# Editing a minibinder against a phage repressor

The target is a phage repressor from Comamonadaceae.

Target sequence: MAACFNVSMDTLKSAASHSPDGMRDTYASALGDRIRRCRGNLTREEFARRLELHINTVGKFERGLTVPDAFVLLRMAEVGSCQVQWLLTGEEPTPSVPKSIRAIEVGSYVFVPHFDVQLSAGHGVFADVETVIAMRPFDVKFVRQELGISHDDLALVSVVGNSMEPYLRSRDTTLLDRRANDVGAEGIHAIRLDGALMLKFVQRLPGKVLRVSSANQDYAPFEVTGNEEAERDFAVLGRVRWGGVTFN

Starting binder: MSKKMTKEEKAEKIAEILRQIDEVIEMIEPLEKNKSSDNEKSIEALVKRLIPLFDQLIDVLKQ

A model of the two together, with the target as the first chain:
């Protein structure tokens, strides 16, 4: 697995029949067939020797008369160079689509995922691989020394809408520090509010209150309390640390 | 002609691209531990191979 990607395991498919006795007999026969296929071109004698079993025992397994224990099955998979999942279930492991993507430092670069803000809004975070539109390289010295960011929990996000004009305009690109999600100082932050992802000024006020405001005066500021009811889908997703202006 | 991939075909393509990315990163790791002028040049060449792999991954994810 690439270090910049997280993959979650899909659950294995369940097999076959629900009748306990019929399921065991049917399973034993199917398993025996797969054991024979796992043995491949080896003779039963050679296969048994490598497993440290009597040839008659292997024969019984292949005919479905007995079922090997878990240790023997693992050994069979090793000797026959087959997947243990296939041996047990008859199904190959299904490769999974990774769930999330993160920045990665490689050589003299930090490759930072660039997320589509509109697609990311449906997911509620800037992490889902389905919303990535590019991996952008940054000079590692720029990130570590000029920006002072010692970690790789970073994202690039494009500005949508006009609420941060004139500071940030639609299509500007910003670099988000995702570990800076606890507002310690004033600044521009990415937030989620009622499913929408947006960039706002966020300021901590006394009493566990966050003041959220826009650079554009047409947008009214509001406050979010630390009370449980403010959790109508509000989260600080990170702090903007750098941005590029796009001119038309 | 581009065709819609099944969920399984898409996952297989993604896994192969990730394997190639991991392979390149594994080549880079020892060179970073033993920096020299020659190793720095090798690292740069390997990093340049990652760019199209990331692009391929993104293209498959969007299909």
């Amino acid at each position: 697995m690439a270090a910049c990607f997280n993959v979650s395991m899909d659950t294995l498919k369940s097999a076959a029949s629900h009748s306990p006795d019929g399921m065991r007999d049917t399973y034993a026969s199917a398993l025996g067939d797969r054991i024979r296929r796992c043995r491949g071109n080896l003779t039963r004698e050679e296969f048994a020797r490598r497993l440290e079993l009597h040839i008659n025992t292997v024969g019984k397994f292949e005919r479905g008369l007995t079922v090997p224990d878990a240790f023997v099955l693992l050994r069979m998979a090793e000797v026959g160079s087959c997947q243990v999942q296939w041996l047990l279930t008859g199904e190959e492991p299904t490769p999974s689509v990774p769930k999330s993507i993160r920045a990665i430092e490689v050589g003299s670069y930090v490759f930072v995922p660039h997320f589509d803000v509109q697609l990311s809004a449906g997911h509620g975070v800037f992490a889902d691989v389905e919303t990535v539109i590019a991996m952008r390289p940054f000079d590692v010295k720029f990130v570590r020394q000029e920006l002072g960011i010692s970690h790789d929990d970073l994202a690039l996000v494009s500005v949508v809408g006009n609420s941060m004009e004139p500071y940030l305009r639609s299509r500007d690109t910003t670099l988000l520090d995702r570990r800076a999600n606890d507002v310690g100082a004033e600044g521009i932050h990415a937030i989620r509010l009622d499913g929408a992802l947006m960039l706002k000024f966020v300021q901590r006020l006394p009493g566990k209150v966050l003041r959220v405001s826009s650079a554009n005066q047409d947008y009214a500021p509001f406050e979010v309390t630390g009370n449980e009811e403010a959790e109508r889908d509000f989260a600080v997703l990170g702090r903007v640390r750098w941005g590029g202006v796009t001119f038309n | 002609m581009s065709k819609k991939m099944t969920k399984e075909e898409k996952a297989e393509k993604i896994a192969e691209i990730l394997r190639q990315i991991d392979e390149v990163i594994e080549m880079i790791e020892p060179l970073e531990k033993n920096k020299s002028s020659d190793n720095e040049k090798s690292i740069e060449a390997l990093v340049k191979r990652l760019i199209p792999l990331f692009d391929q991954l993104i293209d498959v994810l969007k299909q």

All structures and binding effects described here are predicted by computation, not measured in a laboratory.

## Trial 1: E23A/I58F

Problem: Does E23A/I58F make the binder stick better to the target?

Solution: No, predicted binding stays roughly where it was, and the starting design is retained. In the binder's second helix, Ile58 rests against target Val132, Ile133 and Ala134. The larger Phe58 trades Ile133 for target Ile101 and Met135, but the binder shifts and loses contacts with target Pro95, Pro98 and Val129. These gains and losses may cancel. Binder position 23 has no lasting contact either way.

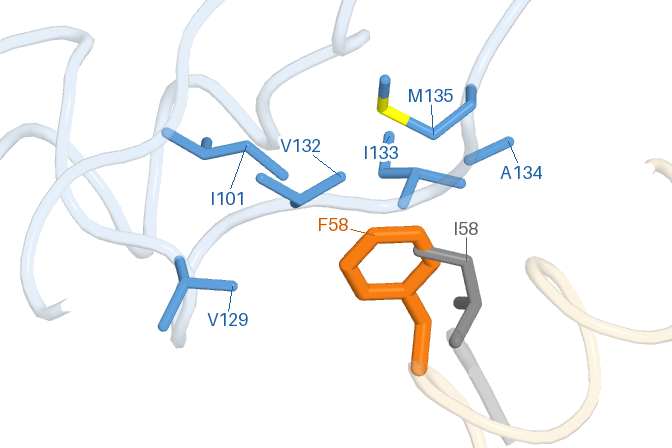
I58F, with the old side chain in gray, the new one in orange, and target residues including Ile101, Val132, Ala134 and Met135 in blue. Only one of the repeated predictions is pictured each time, with dashes for its possible hydrogen bonds; some don't hold up in repeat predictions, and the text doesn't count them.

## Trial 2: E32D/P52K

Problem: What happens to binding when E32D/P52K is introduced?

Solution: Predicted binding increases, and both edits are carried forward. In the binder's first helix, the shorter Asp32 keeps the hydrogen bond that Glu32 makes to the backbone of target Gly107. Binder position 52 has no steady contact before or after, and binder Val47 loses its packing against target Val106 and Phe111, so the contacts do not explain the gain. Removing a proline may steady the second helix, but neither edit is tested alone.

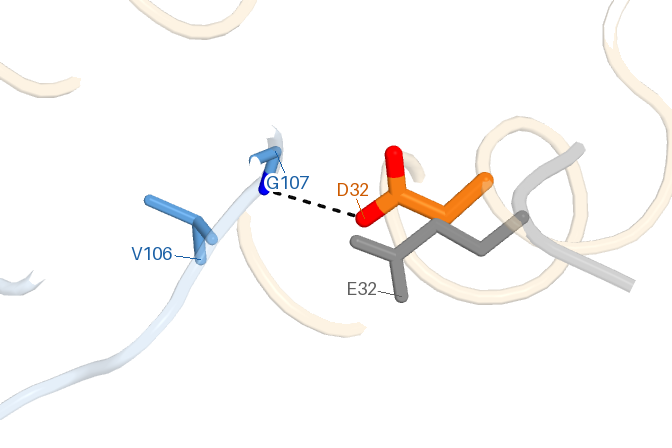
E32D beside target Val106 and Gly107.

## Trial 3: F54M/L61V

Problem: Does F54M/L61V weaken or strengthen the binder's grip?

Solution: It greatly weakens the predicted grip, and both edits are dropped. In the best design so far, Phe54 lies against target Ile104, Phe111 and Met135, a hydrophobic patch on the strands, while binder Leu61 meets target Val129. The variant cannot be placed reliably, so its contacts are unknown. Losing the ring, shortening residue 61, or both could be responsible.

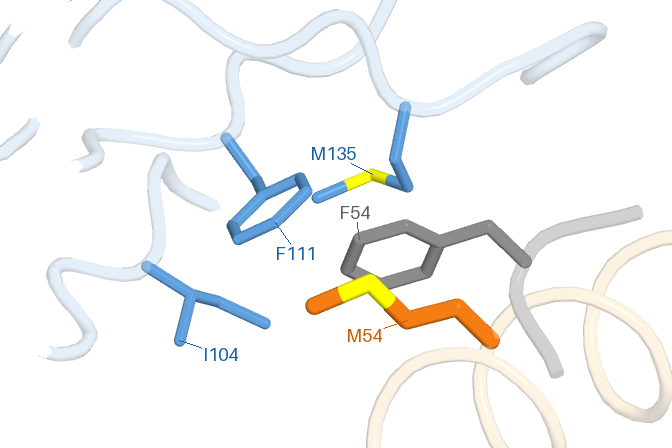
F54M with target Ile104, Phe111 and Met135.

## Trial 4: I14M/I25L

Problem: Is binding lower or higher after I14M/I25L?

Solution: Lower, as modelled, so both isoleucines stay in the first helix. Binder Met14 meets target Val97 just as Ile14 does. Binder Ile25 spans target Ile104 and Val106, whereas Leu25 reaches only Val106. Moving the side chain's branch point may spoil that fit, even though binder Val47 regains target Phe111, but the flexible methionine could also contribute.

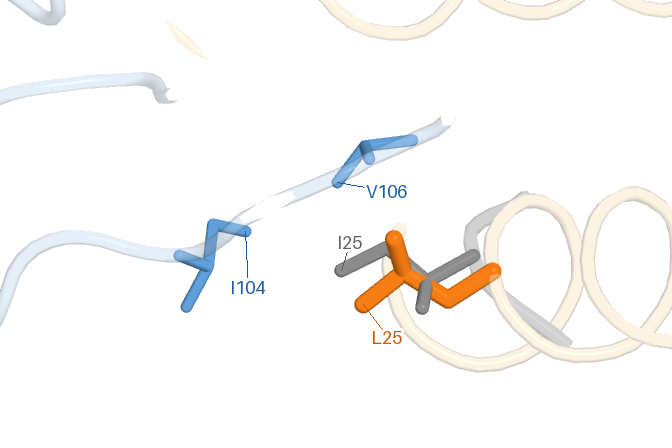
I25L with target Ile104 and Val106.

## Trial 5: E8H/F54E

Problem: Does the binder hold the target better with E8H/F54E?

Solution: No, computed binding is far worse, and neither edit is kept. Binder Glu8 has no stable contact to lose, while F54E replaces the ring facing target Ile104, Phe111 and Met135 with a carboxylate. No dependable bound arrangement emerges. The cost of burying a charge against a greasy surface is a likely cause, although the edits are not separated.

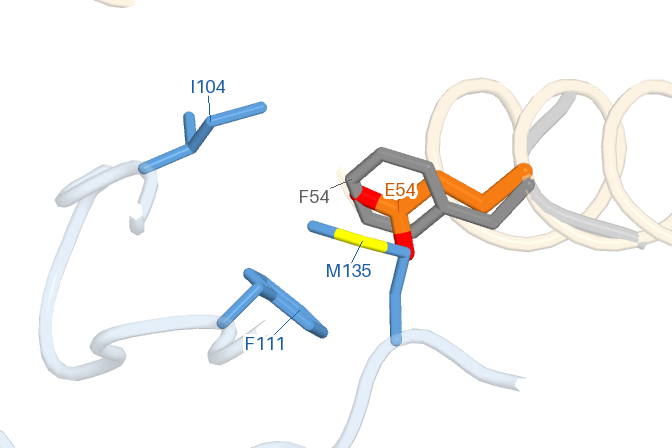
F54E, with the variant overlaid on the earlier design's pose, near target Ile104, Phe111 and Met135.

## Trial 6: A11K

Problem: If A11K is introduced, what happens to binding?

Solution: Binding is predicted to increase, and Lys11 joins the best design so far. Ala11, in the binder's first helix, only grazes target Pro95 and Val97. Lysine keeps those light contacts and also brushes target Glu130. Attraction between the opposite charges may explain the gain, though no salt bridge is seen.

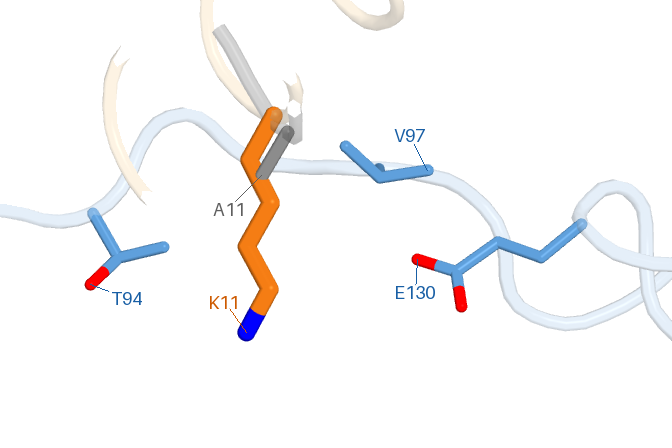
A11K with target Thr94, Val97 and Glu130.

## Trial 7: E12R/I58A

Problem: Is the grip weakened or strengthened by E12R/I58A?

Solution: Weakened, according to the prediction, so the pair is discarded. Binder Glu12 rests on target Pro95, whereas Arg12 forms a salt bridge with target Glu92, and nearby binder residues pick up target Gly80, Ser81 and Cys82. Meanwhile, binder Ala58 only skims target Ile133, where Ile58 covers Val132, Ile133 and Ala134. The lost hydrophobic packing probably outweighs anything the new contacts offer.

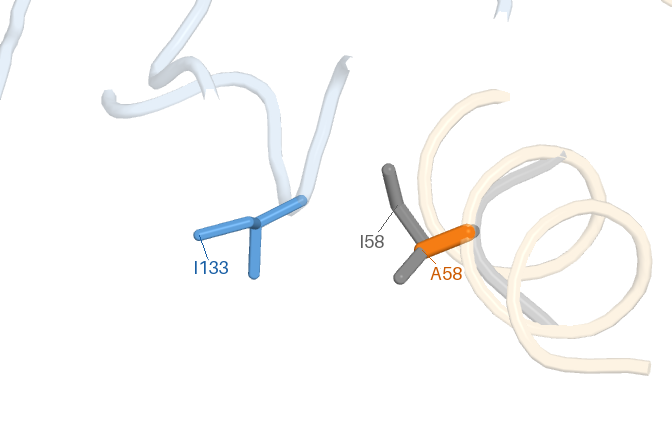
I58A near target Ile133, with the old binder overlaid on the new pose.

## Trial 8: I43F

Problem: Does I43F leave binding lower or higher?

Solution: Predicted binding is lower, and Ile43 stays. This residue of the binder's second helix hardly reaches target Gly107, while Phe43 settles against target Tyr109. The binder also shifts: its Leu61 gains target Val129, but its Asp32 loses the hydrogen bond to Gly107 and its Phe54 loses target Ile104. Making room for the ring appears to disturb more useful interactions.

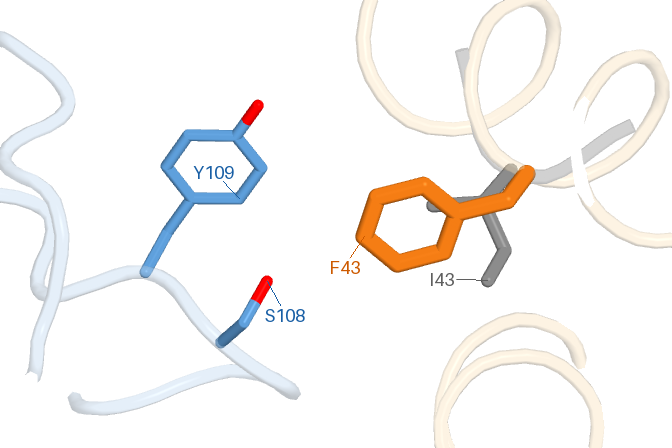
I43F near target Ser108 and Tyr109, with the old binder overlaid on the new pose.

## Trial 9: E12R

Problem: Does E12R alone make the binder stick better?

Solution: No, modelled binding stays about the same, and the edit is not kept. Binder residue 12 again leaves target Pro95 for a salt bridge with Glu92. Binder Lys13 hydrogen-bonds to the backbone of target Gly80, and binder Glu16 meets target Ser81 and Cys82. These largely polar contacts may do little more than replace interactions with water. The result points to I58A as the cause of the loss in trial 7.

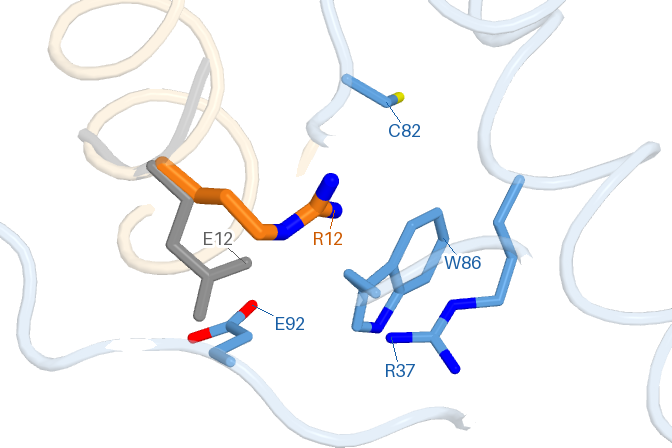
E12R near target Arg37, Cys82, Trp86 and Glu92, with the old binder overlaid on the new pose.

## Trial 10: I51M

Problem: What does I51M do to binding?

Solution: Predicted binding stays put, and Ile51 is retained. At this position in the binder's second helix, isoleucine and methionine both lean on target Phe111. The contact seems to tolerate either a branched or an unbranched hydrophobic side chain of similar size.

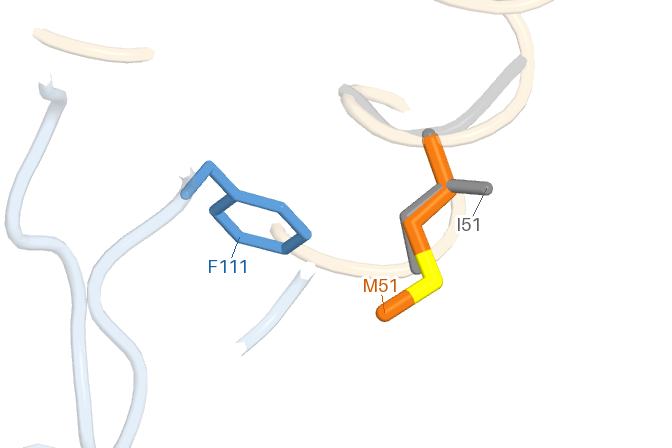
I51M beside target Phe111.

## Trial 11: I58F

Problem: Does I58F by itself loosen or tighten the grip?

Solution: It loosens the computed grip, so Ile58 remains. Binder Phe58 keeps target Val132, Ile133 and Ala134 and adds Met135, so the contacts alone do not explain the loss. The rigid ring may fit less comfortably than isoleucine. Trial 1 has the same edit with a neutral outcome, but alongside E23A and in an earlier design; in neither setting does the variant come out ahead.

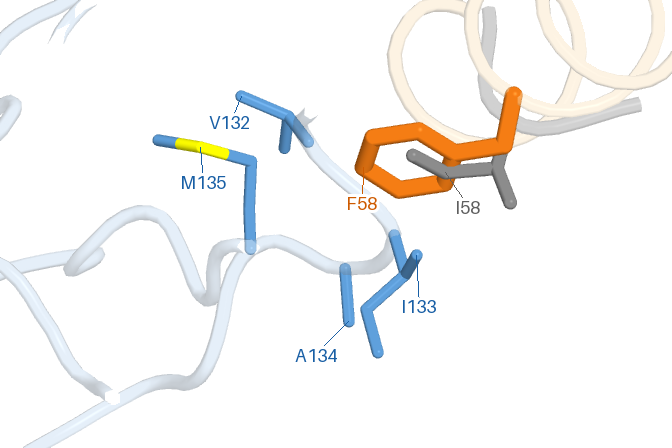
I58F with target Val132, Ile133, Ala134 and Met135.

## Trial 12: F54Y

Problem: Is binding lower or higher after F54Y?

Solution: Far lower in the prediction, and the edit is rejected. Binder Tyr54 still meets target Phe111 and Met135 but loses Ile104. Elsewhere the binder gains contacts with target Ser100 and Val129, while its Leu18 leaves target Pro98 and its Leu50 leaves target Val106. Tyrosine adds only a hydroxyl, which suggests that this hydrophobic site cannot accommodate the extra polarity or length.

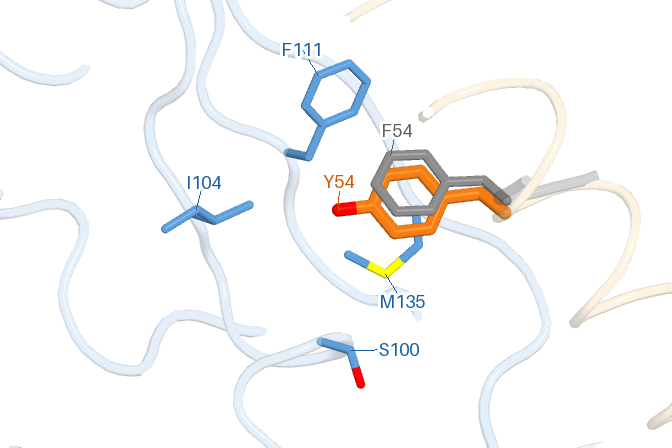
F54Y with target Ser100, Ile104, Phe111 and Met135.

## Trial 13: F54L

Problem: Does F54L help the binder stick to the target?

Solution: No, binding is expected to be much worse, and Phe54 is kept. The variant has no trustworthy placement on the target. Leucine is nonpolar, so hydrophobicity alone seems insufficient here. Together with the methionine, glutamate and tyrosine variants, this suggests that target Ile104, Phe111 and Met135 call for a flat, wholly nonpolar ring.

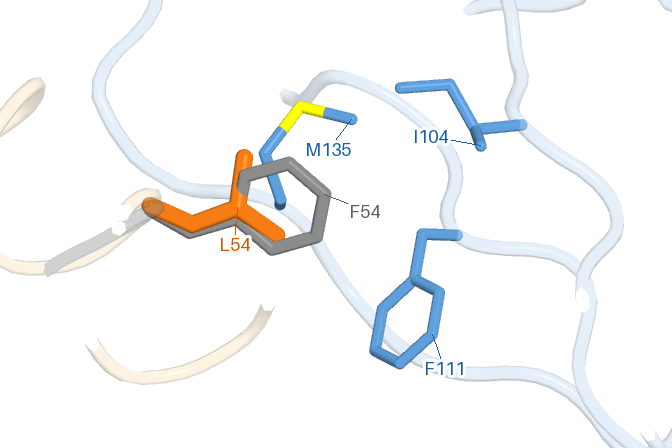
F54L, with the variant overlaid on the earlier design's pose, near target Ile104, Phe111 and Met135.

## Trial 14: E16Q

Problem: How does binding respond to E16Q?

Solution: Computed binding is essentially unchanged, and Glu16 stays. Neither glutamate nor glutamine makes a persistent target contact from this spot in the binder's first helix, which probably explains why removing the charge matters so little.

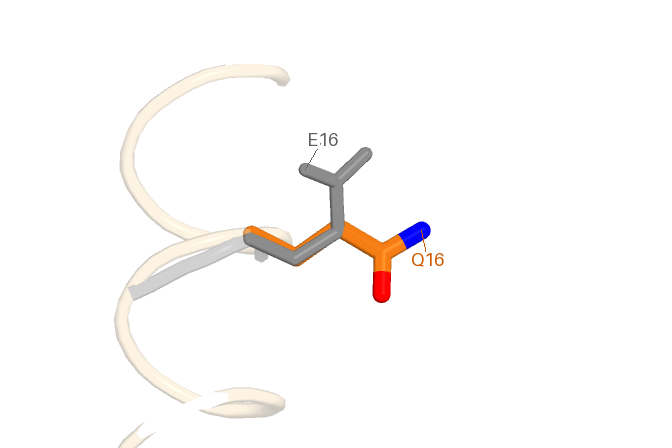
E16Q, with no target residue close enough to be drawn.

## Trial 15: S42T/L61I

Problem: Does S42T/L61I weaken or strengthen the grip?

Solution: It strengthens the predicted grip, and both edits enter the best design so far. Near the end of the binder's second helix, Leu61 by now contacts target Glu130 and Val132, whereas Ile61 contacts Val129 and Glu130. Binder Ile14 also gains target Glu130, and binder Leu57 gains target Val129. A snugger fit around this target loop is a plausible reason. Binder position 42 has no steady contact as serine or threonine, but an indirect contribution cannot be excluded.

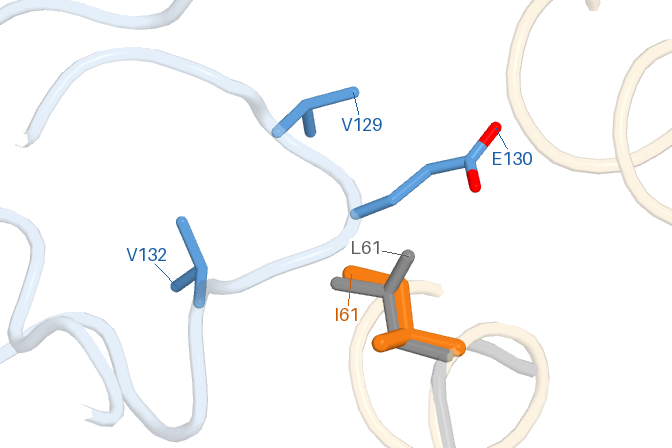
L61I near target Val129, Glu130 and Val132, with the old binder overlaid on the new pose.

## Trial 16: I28A

Problem: After I28A, is binding lower or higher?

Solution: Higher, as modelled, and Ala28 is carried forward. Ile28, in the binder's first helix, presses against target Val106, which alanine scarcely reaches. On the second helix, Leu50 takes over a contact with target Phe111 from Val47. Trimming the side chain may relieve crowding and let the helices settle better on the target's strands.

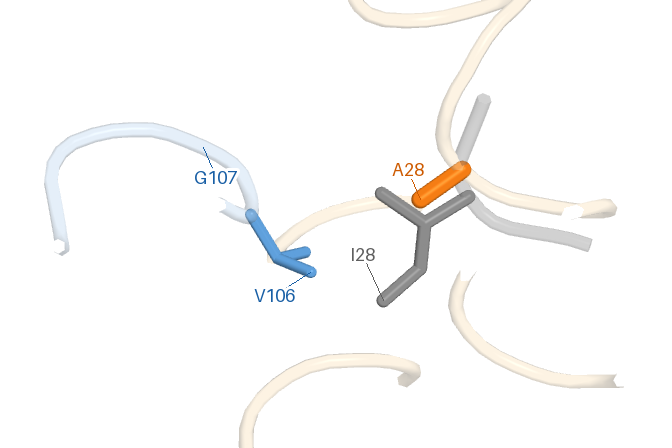
I28A beside target Val106 and Gly107.

## Trial 17: E26Y/I61Y

Problem: Does E26Y/I61Y make the binder stick better?

Solution: No, predicted binding is far worse, and both edits are dropped. Binder Tyr26 grazes target Leu74 and Glu78, where Glu26 has no regular partner. Binder Tyr61 meets target Val129 and Glu130, as Ile61 does. However, the binder shifts, bringing its Arg19 onto target Gln83 and pulling its Ile14 and Leu57 off target Glu130 and Val129. Bulk at position 61 may pry the binder from this loop, though Tyr26 could share the blame.

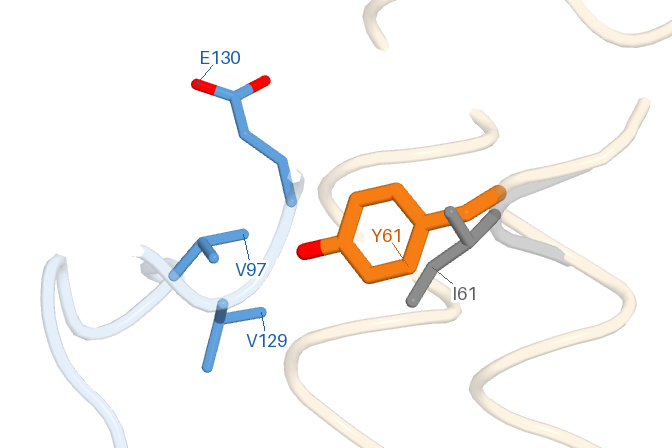
I61Y near target Val97, Val129 and Glu130, with the old binder overlaid on the new pose.

## The resulting design: A11K/I28A/E32D/S42T/P52K/L61I

The best design overall comes from trial 16. It is predicted to bind far better than the starting design, and its interface is modelled with confidence.

Final binder: MSKKMTKEEKKEKIAEILRQIDEVIEMAEPLDKNKSSDNEKTIEALVKRLIKLFDQLIDVIKQ

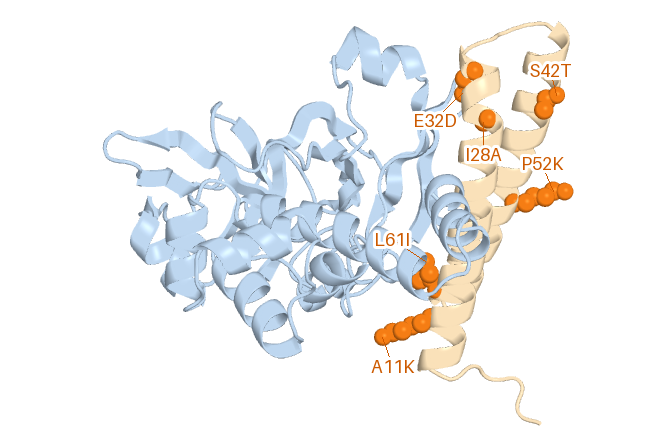
The whole final complex, with the target in pale blue, the binder in pale orange and the side chains that differ from the start as orange spheres.

## What this target wants from a binder

The predictions favor a hydrophobic helical face laid across the target's strands. Its most demanding tested position is binder Phe54, against target Ile104, Phe111 and Met135, where every variant with a replacement fares far worse. Binder position 58 favors isoleucine over alanine or phenylalanine against target Val132, Ile133 and Ala134. Binder Ile25, Val47, Leu50 and Ile51 extend the face over target Ile104, Val106, Tyr109 and Phe111, with methionine also tolerated at 51.

At the target's loops, the favored design uses Asp32 to hydrogen-bond with the backbone of target Gly107, and gathers its aliphatic Ile14, Leu18, Leu57 and Ile61 around target Val129 and Glu130. Lysine at binder position 11 and a small alanine at 28 each improve predicted binding as single edits, while E32D/P52K and S42T/L61I are supported only as pairs.

The predictions argue against replacing the binder's Phe54, shrinking its Ile58, or adding aromatic bulk at 43, 58 and possibly 61. They also give little reason to chase extra contacts: a new salt bridge or ring contact can leave computed binding flat or lower, while a smaller side chain can raise it.